Client: The target is a putative ABC transporter, ATP-binding protein: MLHITNLSKSYGHRKIIDNVTFSIPSAGIFVVRGDNGHGKTTLFKCLAGLERFNGNVRWLDTDPDGQIAAAFDDSEVHGRLTGLQNLSILLDISPKEVSAVPVVKQFISDDLLRRRSSSYSLGQRRKLKLAAAFATARPCILLDEPASGLDAAGRRALRRSLESVAAKKCVIISDHEDSSYQDLVSSEFTIRQGKVHRQLNSKQESDE

The starting minibinder is: MDEEDIKFLKDLIKRLKKALNGEIKSKRAIRQLIKIVDMFIEEYKDDGNDDYPEEKFKELKKDAKELKEKIKKER

The two are predicted to dock like this:
């Protein structure tokens, strides 16, 4: 379980996250929604340890450092390195080991993996980051608007990958609209004016 | 090799100097930096430099290797 306690984040005098407390189960698909602003991305960067904040974040009873893998639009991809080399760095495994990870092939072809990532389109760079996130051994995955800019094949790969990890990993997705994976979502949260509110994700079952 | 390759290698050298000066505290971050340097230098060798390679790139590559070895000795 991910525990967030009294988390606050400000930039100068602007309070972006205002003393939020909530918990997320250790397995399942969870969505954070909100207005177009920096609240969702700021929250995710705090959870990933990429921003300083007041308050506390715990993964189970331990420090979350090393327990969370994240895919952000602004995450560093080294353009002068190949896709395979970038994944090796992101996953902290050898290029040979990366080639053996099945989920990578769902997002990125072998031919593309051999090319320098500076030659990638924006969509291809997003697929590379998703491949890294889903290939992680870490128990928690943060995805910042992961469907944005994906073609139909990329959205199908995203859905299959979510299905494959939902019982084993905690996946937290920022998204501002309904998506093709909504039926997989265990719980929804809304961030608004620096506050986080839990919403019950009701899947209608007509009978017991 | 192009001008962006030279810029990237110069940035790696800057990061290696920061690591040597103790400005990078994380052992994992230093290990990743060394891995990036090794991967970038090895790929250039695989491109086969039968043509006249730029003297600047050879000089920067040597500098990067020397800084990397200094960091390894201090660990």
């Amino acid at each position: 379980m991910l525990h967030i306690t009294n988390l606050s984040k400000s930039y100068g005098h602007r309070k972006i996250i205002d003393n939020v407390t909530f918990s997320i189960p250790s397995a399942g698909i969870f969505v954070v929604r909100g207005d177009n602003g920096h609240g969702k991305t700021t929250l995710f960067k705090c959870l990933a340890g990429l921003e300083r904040f007041n308050g506390n974040v715990r993964w189970l009873d331990t420090d979350p450092d090393g327990q969370i893998a994240a895919a952000f639009d602004d995450s560093e991809v080294h353009g002068r390195l190949t896709g395979l080399q970038n994944l090796s760095i992101l996953l902290d495994i050898s290029p040979k080991e990366v080639s053996a990870v099945p989920v990578v092939k769902q997002f990125i072809s072998d031919d593309l993996l051999r090319r320098r990532s500076s030659s990638y389109s924006l969509g291809q760079r997003r697929k590379l980051k998703l491949a890294a996130a889903f290939a992680t051994a870490r128990p928690c995955i943060l995805l910042d608007e992961p469907a944005s800019g994906l073609d139909a094949a990329g959205r199908r790969a995203l859905r299959r990958s979510l299905e494959s990890v939902a019982a084993k990993k905690c996946v937290i997705i920022s998204d501002h609209e309904d998506s093709s994976y909504q039926d997989l979502v265990s719980s929804e949260f809304t961030i608004r004016q620096g506050k986080v509110h839990r919403q019950l994700n009701s899947k209608q079952e007509s009978d017991e | 090799m192009d001008e962006e390759d030279i810029k990237f290698l110069k940035d790696l050298i800057k990061r290696l100097k920061k690591a040597l000066n103790g400005e990078i505290k994380s052992k994992r971050a230093i290990r990743q930096l060394i891995k990036i340097v090794d991967m970038f230098i090895e790929e250039y060798k695989d491109d086969g430099n039968d043509d006249y390679p730029e003297e600047k790139f050879k000089e920067l590559k040597k500098d990067a290797k020397e800084l990397k070895e200094k960091i390894k000795k201090e660990r």

Consultant: The structures and outcomes here are all predictions, with no affinity measurements behind them.

Client: The first candidate is I13V/Q32K. Binder I13 has no steady target contact, while Q32 rests against target I89. What happens?

Consultant: It ranks about level with the start, which remains the running best. In a shifted pose, K32 keeps I89 and hydrogen-bonds to the target's L90 backbone, but nears the like-charged R138. Gains and losses may cancel.

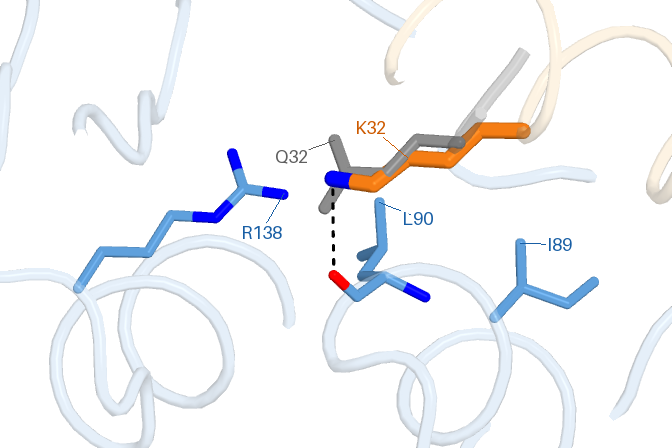
Q32K by target I89, L90 and R138, with the old side chain gray, the new one orange and target residues blue. Each close-up shows one of several predicted models, with close polar atoms joined by dashes; the text follows the consensus of the predictions, so the two can differ.

Client: What about D5R/R15F? D5 forms salt bridges with target R80 and R116, and R15 with target E76.

Consultant: The predicted effect is strongly negative. No reliable pose emerges, so any explanation is tentative, but both replacements remove charge pairs, and R5 would face two arginines.

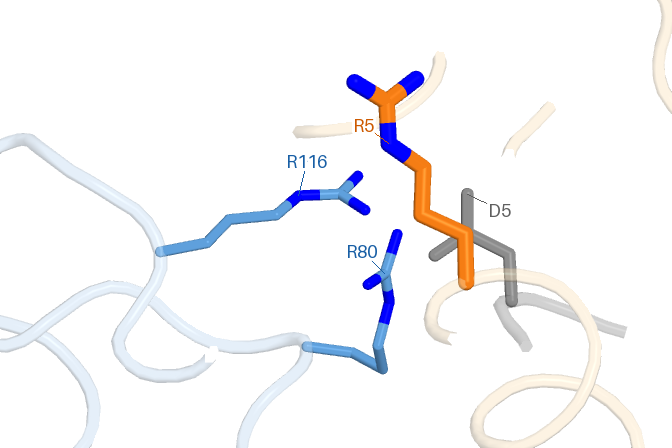
D5R overlaid on the earlier pose, with target R80 and R116.

Client: D5S/K35L also replaces that aspartate, along with a lysine that hydrogen-bonds to the target backbone at S88 and I93.

Consultant: This ranks lower. The pose moves, S5 only grazes target R80, and L35 hardly reaches D92. Losing either set of polar contacts could be responsible.

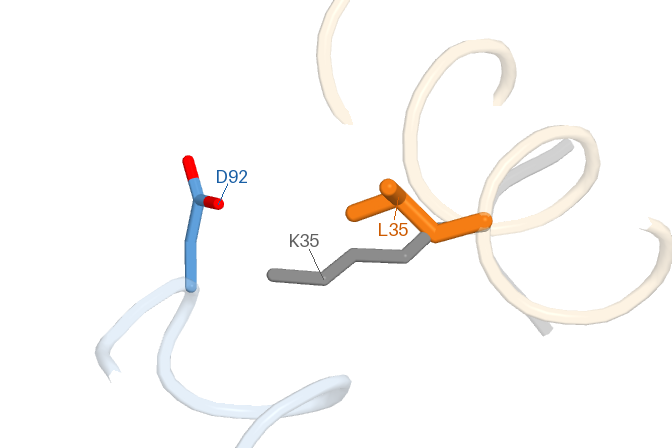
K35L near target D92, with the old binder overlaid on the new pose.

Client: And I36A/M39F? On helix 2, I36 contacts target H78 and I89, and M39 contacts Q85, I89 and P95.

Consultant: The pair is predicted to strengthen binding and becomes the running best. A36 retains only H78, while F39 covers target L81, Q85, S88, I89 and P95. The ring probably suits this largely nonpolar patch, and alanine may give it room, though their contributions can't be separated.

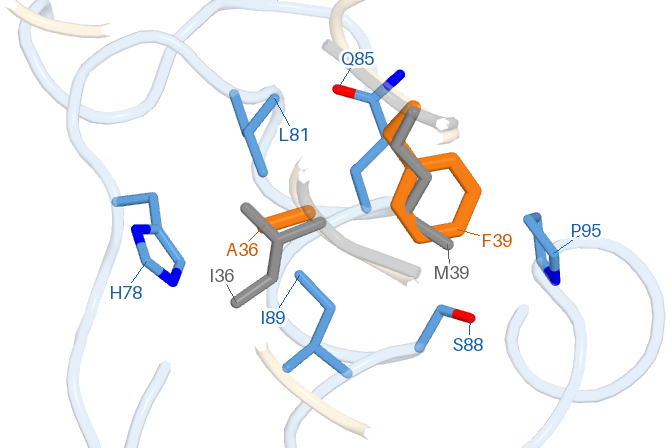
I36A and M39F with target H78, L81, Q85, S88, I89 and P95.

Client: From there, D5S/F39Y changes the arginine-paired aspartate and the ring on that patch.

Consultant: Expect a much weaker binder. Y39 hydrogen-bonds to target S88 but loses P95, and S5 makes neither salt bridge. The missing charge is a likely cause, and the hydroxyl may also fit poorly.

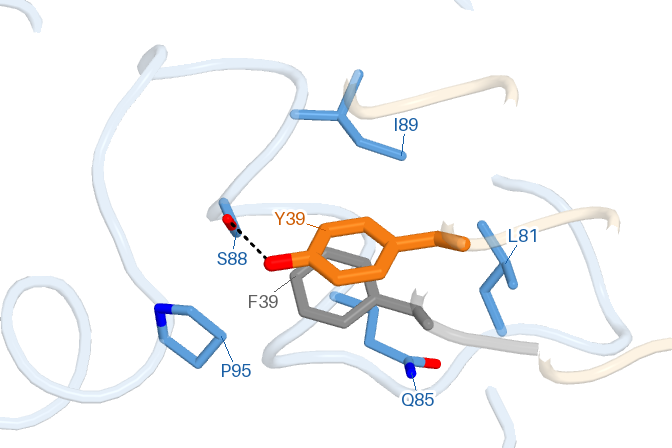
F39Y with target L81, Q85, S88, I89 and P95.

Client: How does E4Q/F40L fare? E4 lies against target R80, and F40 against R80 and L81.

Consultant: It ranks below the running best. Q4 merely brushes target S118, and L40 keeps R80 without L81. The binder's D2 and R15 salt bridges also disappear, so the ring may help seat the wider interface.

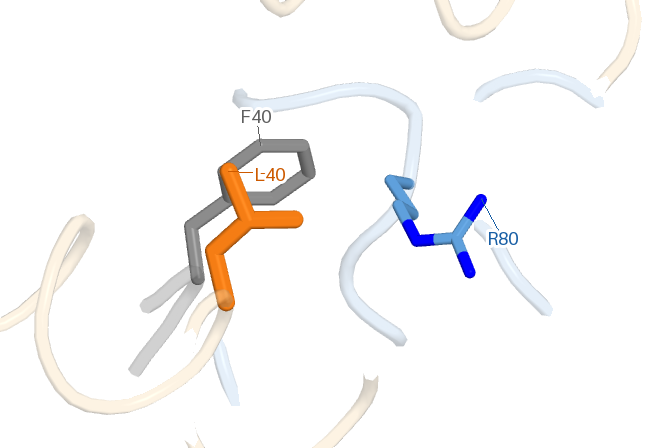
F40L by target R80, with the old binder overlaid on the new pose.

Client: E4K/E43Q replaces two glutamates, one touching target R80 and the other salt-bridged to R116.

Consultant: The predicted effect is neutral, so neither is kept. K4 still leans on R80, and Q43 has just faint contacts. Neither negative charge seems essential.

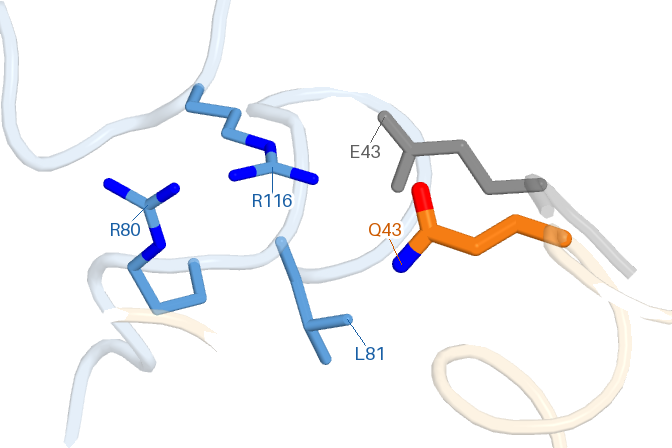
E43Q with target R80, L81 and R116.

Client: Take D5R/R28M. D5 pairs with the two target arginines, while R28 sits near another positive charge, target R138.

Consultant: This is predicted to weaken binding sharply. M28 settles against target G66, D92 and R138, but R5 puts a positive charge beside R80, and the binder's D2 loses its bridge there. The reversal at position 5 probably outweighs any relief at 28.

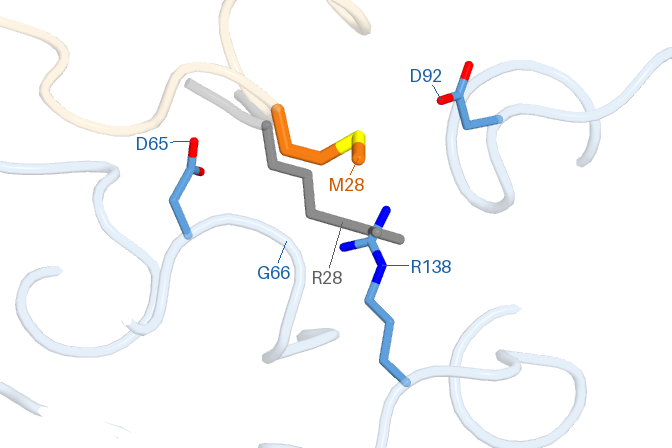
R28M with target D65, G66, D92 and R138, the old binder overlaid on the new pose.

Client: What of F40V/E43D, shortening the side chain on target R80 and L81 and the one paired with R116?

Consultant: The candidate ranks lower. D43 bridges both arginines, but V40 scarcely reaches L81, and the binder's D2 and D5 each lose a bridge. An extra charge pair apparently doesn't make up for those losses.

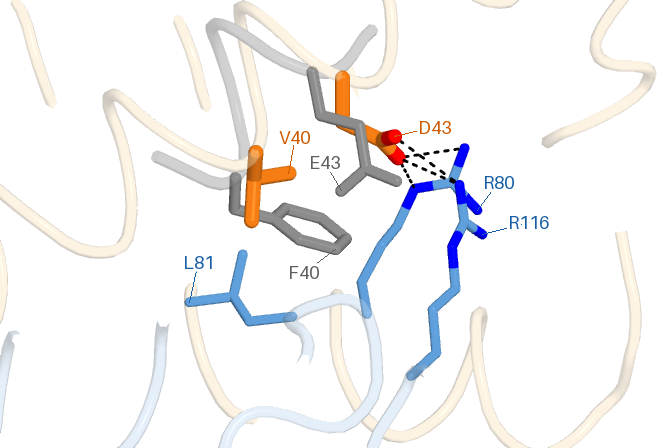
F40V and E43D with target R80, L81 and R116, the old binder overlaid on the new pose.

Client: In I41L/E43M, I41 has no lasting target contact, and E43 has its bridge to target R116.

Consultant: The predicted effect is positive, making this the running best. L41 stays off the target, and M43 lightly skims R80, L81, T82, Q85 and R116. Those contacts don't clearly explain the gain, and either replacement could contribute.

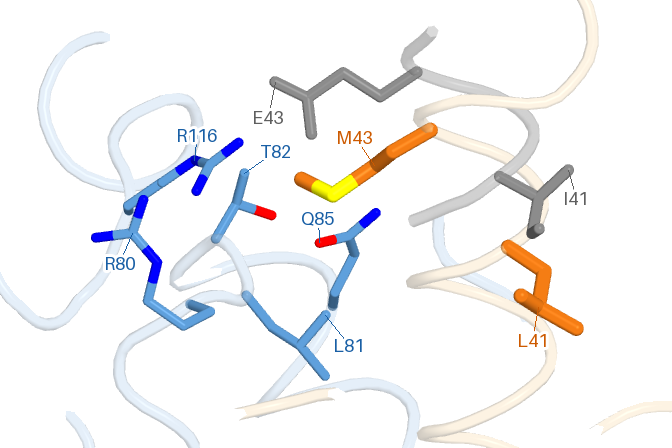
I41L and E43M with target R80, L81, T82, Q85 and R116.

Client: Then A36Y/F39M? A36 touches target H78, and F39 spans the patch from L81 to P95.

Consultant: It ranks far lower. The pose shifts, with Y36 contacting target H78, L81 and I89 and hydrogen-bonding to N86, while M39 keeps only L81 and I89. A ring at 36 seems a poor substitute for one at 39, perhaps because its bulk displaces the helix.

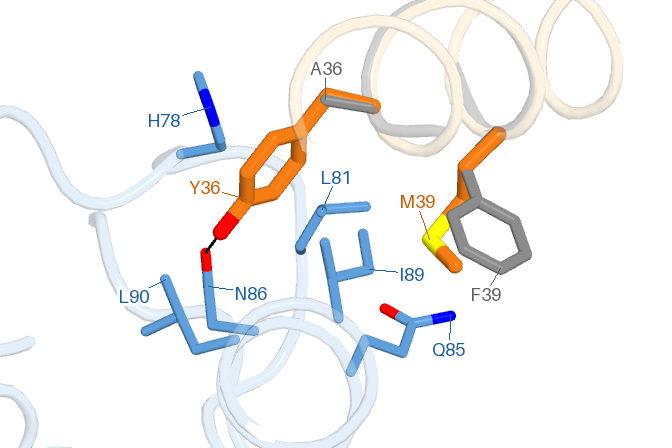
A36Y and F39M with target H78, L81, Q85, N86, I89 and L90, the old binder overlaid on the new pose.

Client: Consider K35M/Y44F. K35 now hydrogen-bonds to target S88 and I93 and pairs with D92, and Y44 hydrogen-bonds to R116.

Consultant: This is expected to be a stronger binder and takes over as the running best. M35 lies against target I89, and F44 only brushes R116. Nonpolar contact may be worth more here than polar bonds that compete with water. Leucine at 35 ranked lower earlier, but it came with D5S.

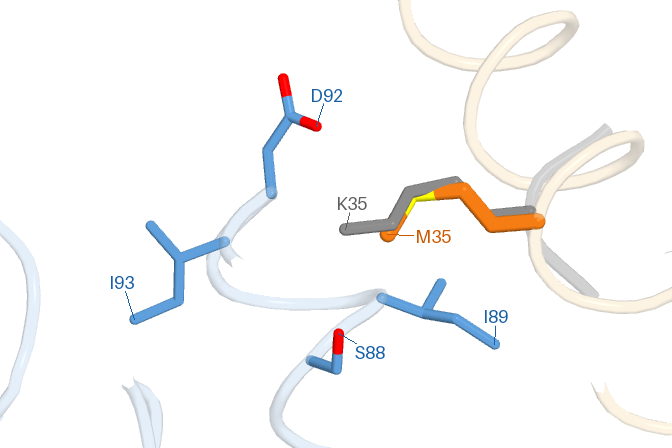
K35M with target S88, I89, D92 and I93.

Client: R15P/F40V alters the partner of target E76 and the ring against R80 and L81. How does that compare?

Consultant: The predicted effect is large and negative. P15 makes no steady contact, and V40 is barely within reach of L81. Besides losing the salt bridge, proline probably disturbs helix 1.

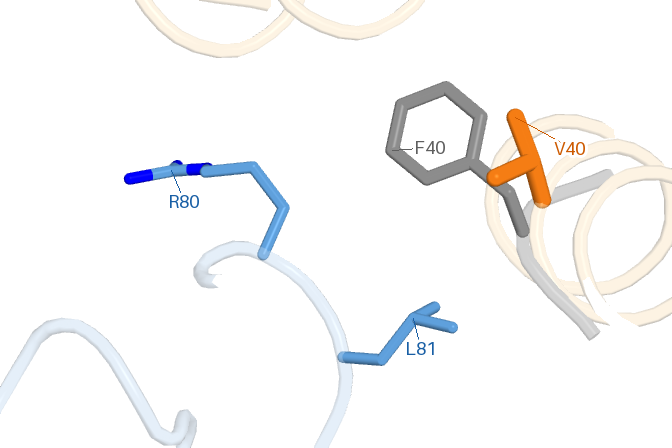
F40V with target R80 and L81.

Client: And Q32K/I34L? Q32 touches target I89, whereas I34 has no regular partner on the target.

Consultant: The ranking hardly moves, and the running best stands. K32 keeps I89, and L34 stays clear. Glutamine and lysine probably offer I89 a similar hydrocarbon stem.

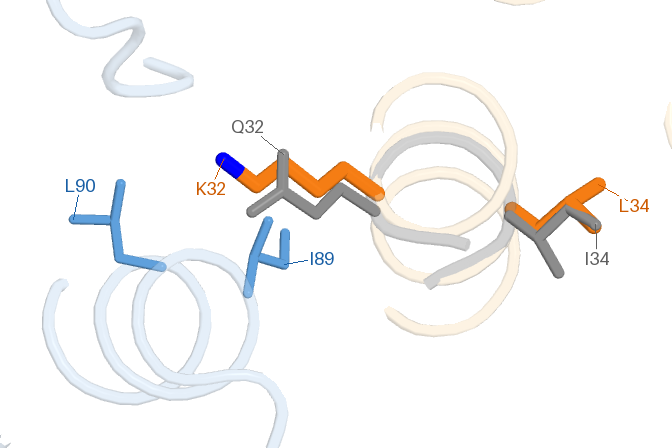
Q32K and I34L with target I89 and L90.

Client: D5V/F44Q changes the aspartate bridging target R80 and R116, plus the ring grazing R116.

Consultant: Binding is predicted to weaken greatly. V5 touches R80 without a charge to pair with it, Q44 hardly meets R80, and the binder's F8 and F40 both lose target L81. Every candidate replacing D5 ranks lower, which implicates its charge, although it never changes alone.

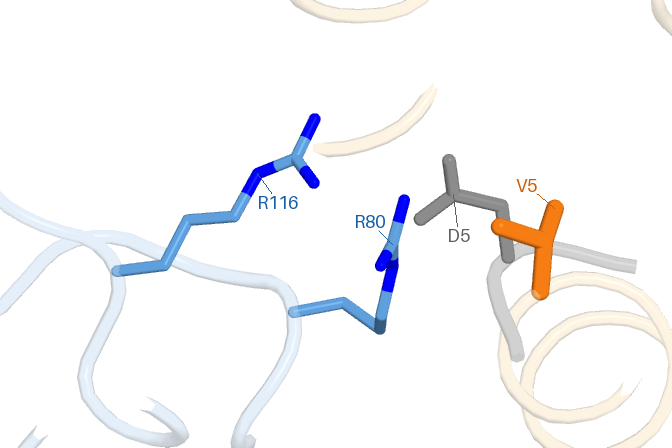
D5V with target R80 and R116.

Client: What does R28E/K68A do? R28 is near the like-charged target R138, and K68, on helix 3, makes no steady target contact.

Consultant: Predicted binding is essentially unchanged, so neither carries forward. E28 forms a salt bridge with R138, and A68 remains off the interface. The new pair may be too exposed to water to add much.

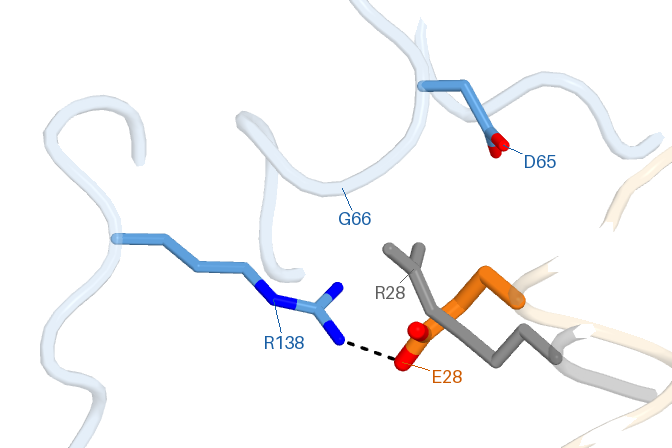
R28E with target D65, G66 and R138.

Client: How about E4Q/F44D, where E4 rests on target R80 and F44 lightly touches R116?

Consultant: It ranks lower. Q4 stays against R80 and adds a hydrogen bond, while D44 has no steady contact. Since position 4 tolerates lysine, I suspect the loss of the ring at 44, though the contacts alone don't account for it.

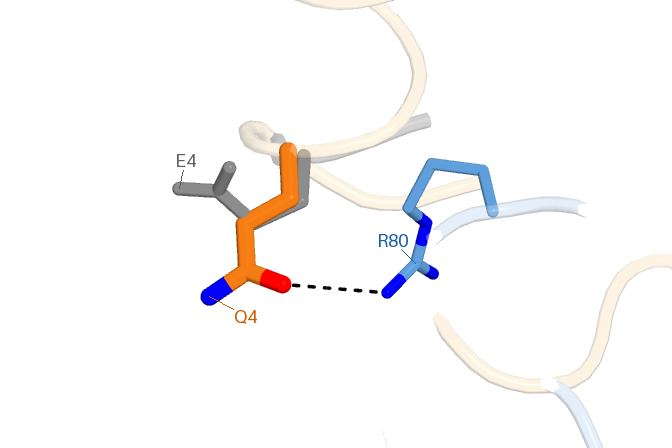
E4Q with target R80.

Client: Which design is best overall?

Consultant: The one carrying K35M/I36A/M39F/I41L/E43M/Y44F, which ranks far higher than the start and has a confidently predicted interface: MDEEDIKFLKDLIKRLKKALNGEIKSKRAIRQLIMAVDFFLEMFKDDGNDDYPEEKFKELKKDAKELKEKIKKER

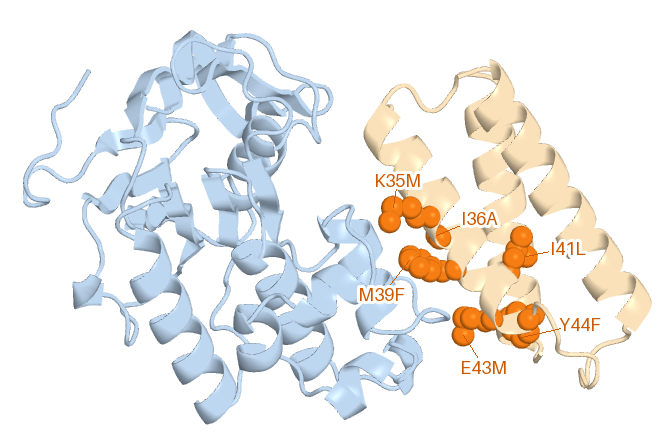
The final complex, with the target pale blue, the binder pale orange and side chains that differ from the start as orange spheres.

Client: What does this target want from a binder?

Consultant: The predictions favor charge pairing from helix 1 and mostly nonpolar contact from helix 2. On helix 1, keep D5 for target R80 and R116, D2 in the preceding loop for R80, and R15 for E76, with F8 against H78, R80 and L81.

On helix 2, they favor phenylalanine at 39 for the target patch around L81, I89 and P95, another at 40 for R80 and L81, and a small residue at 36. Methionines at 35 and 43 and phenylalanine at 44 suit the edges, although each arrives with a second replacement. Positions 4, 28 and 32 appear more tolerant.

The predictions argue against a neutral or positive residue at 5, proline in helix 1, a smaller side chain at 40, moving the ring from 39 to 36, and glutamine or aspartate at 44. An added salt bridge or hydrogen bond does not by itself mean stronger predicted binding.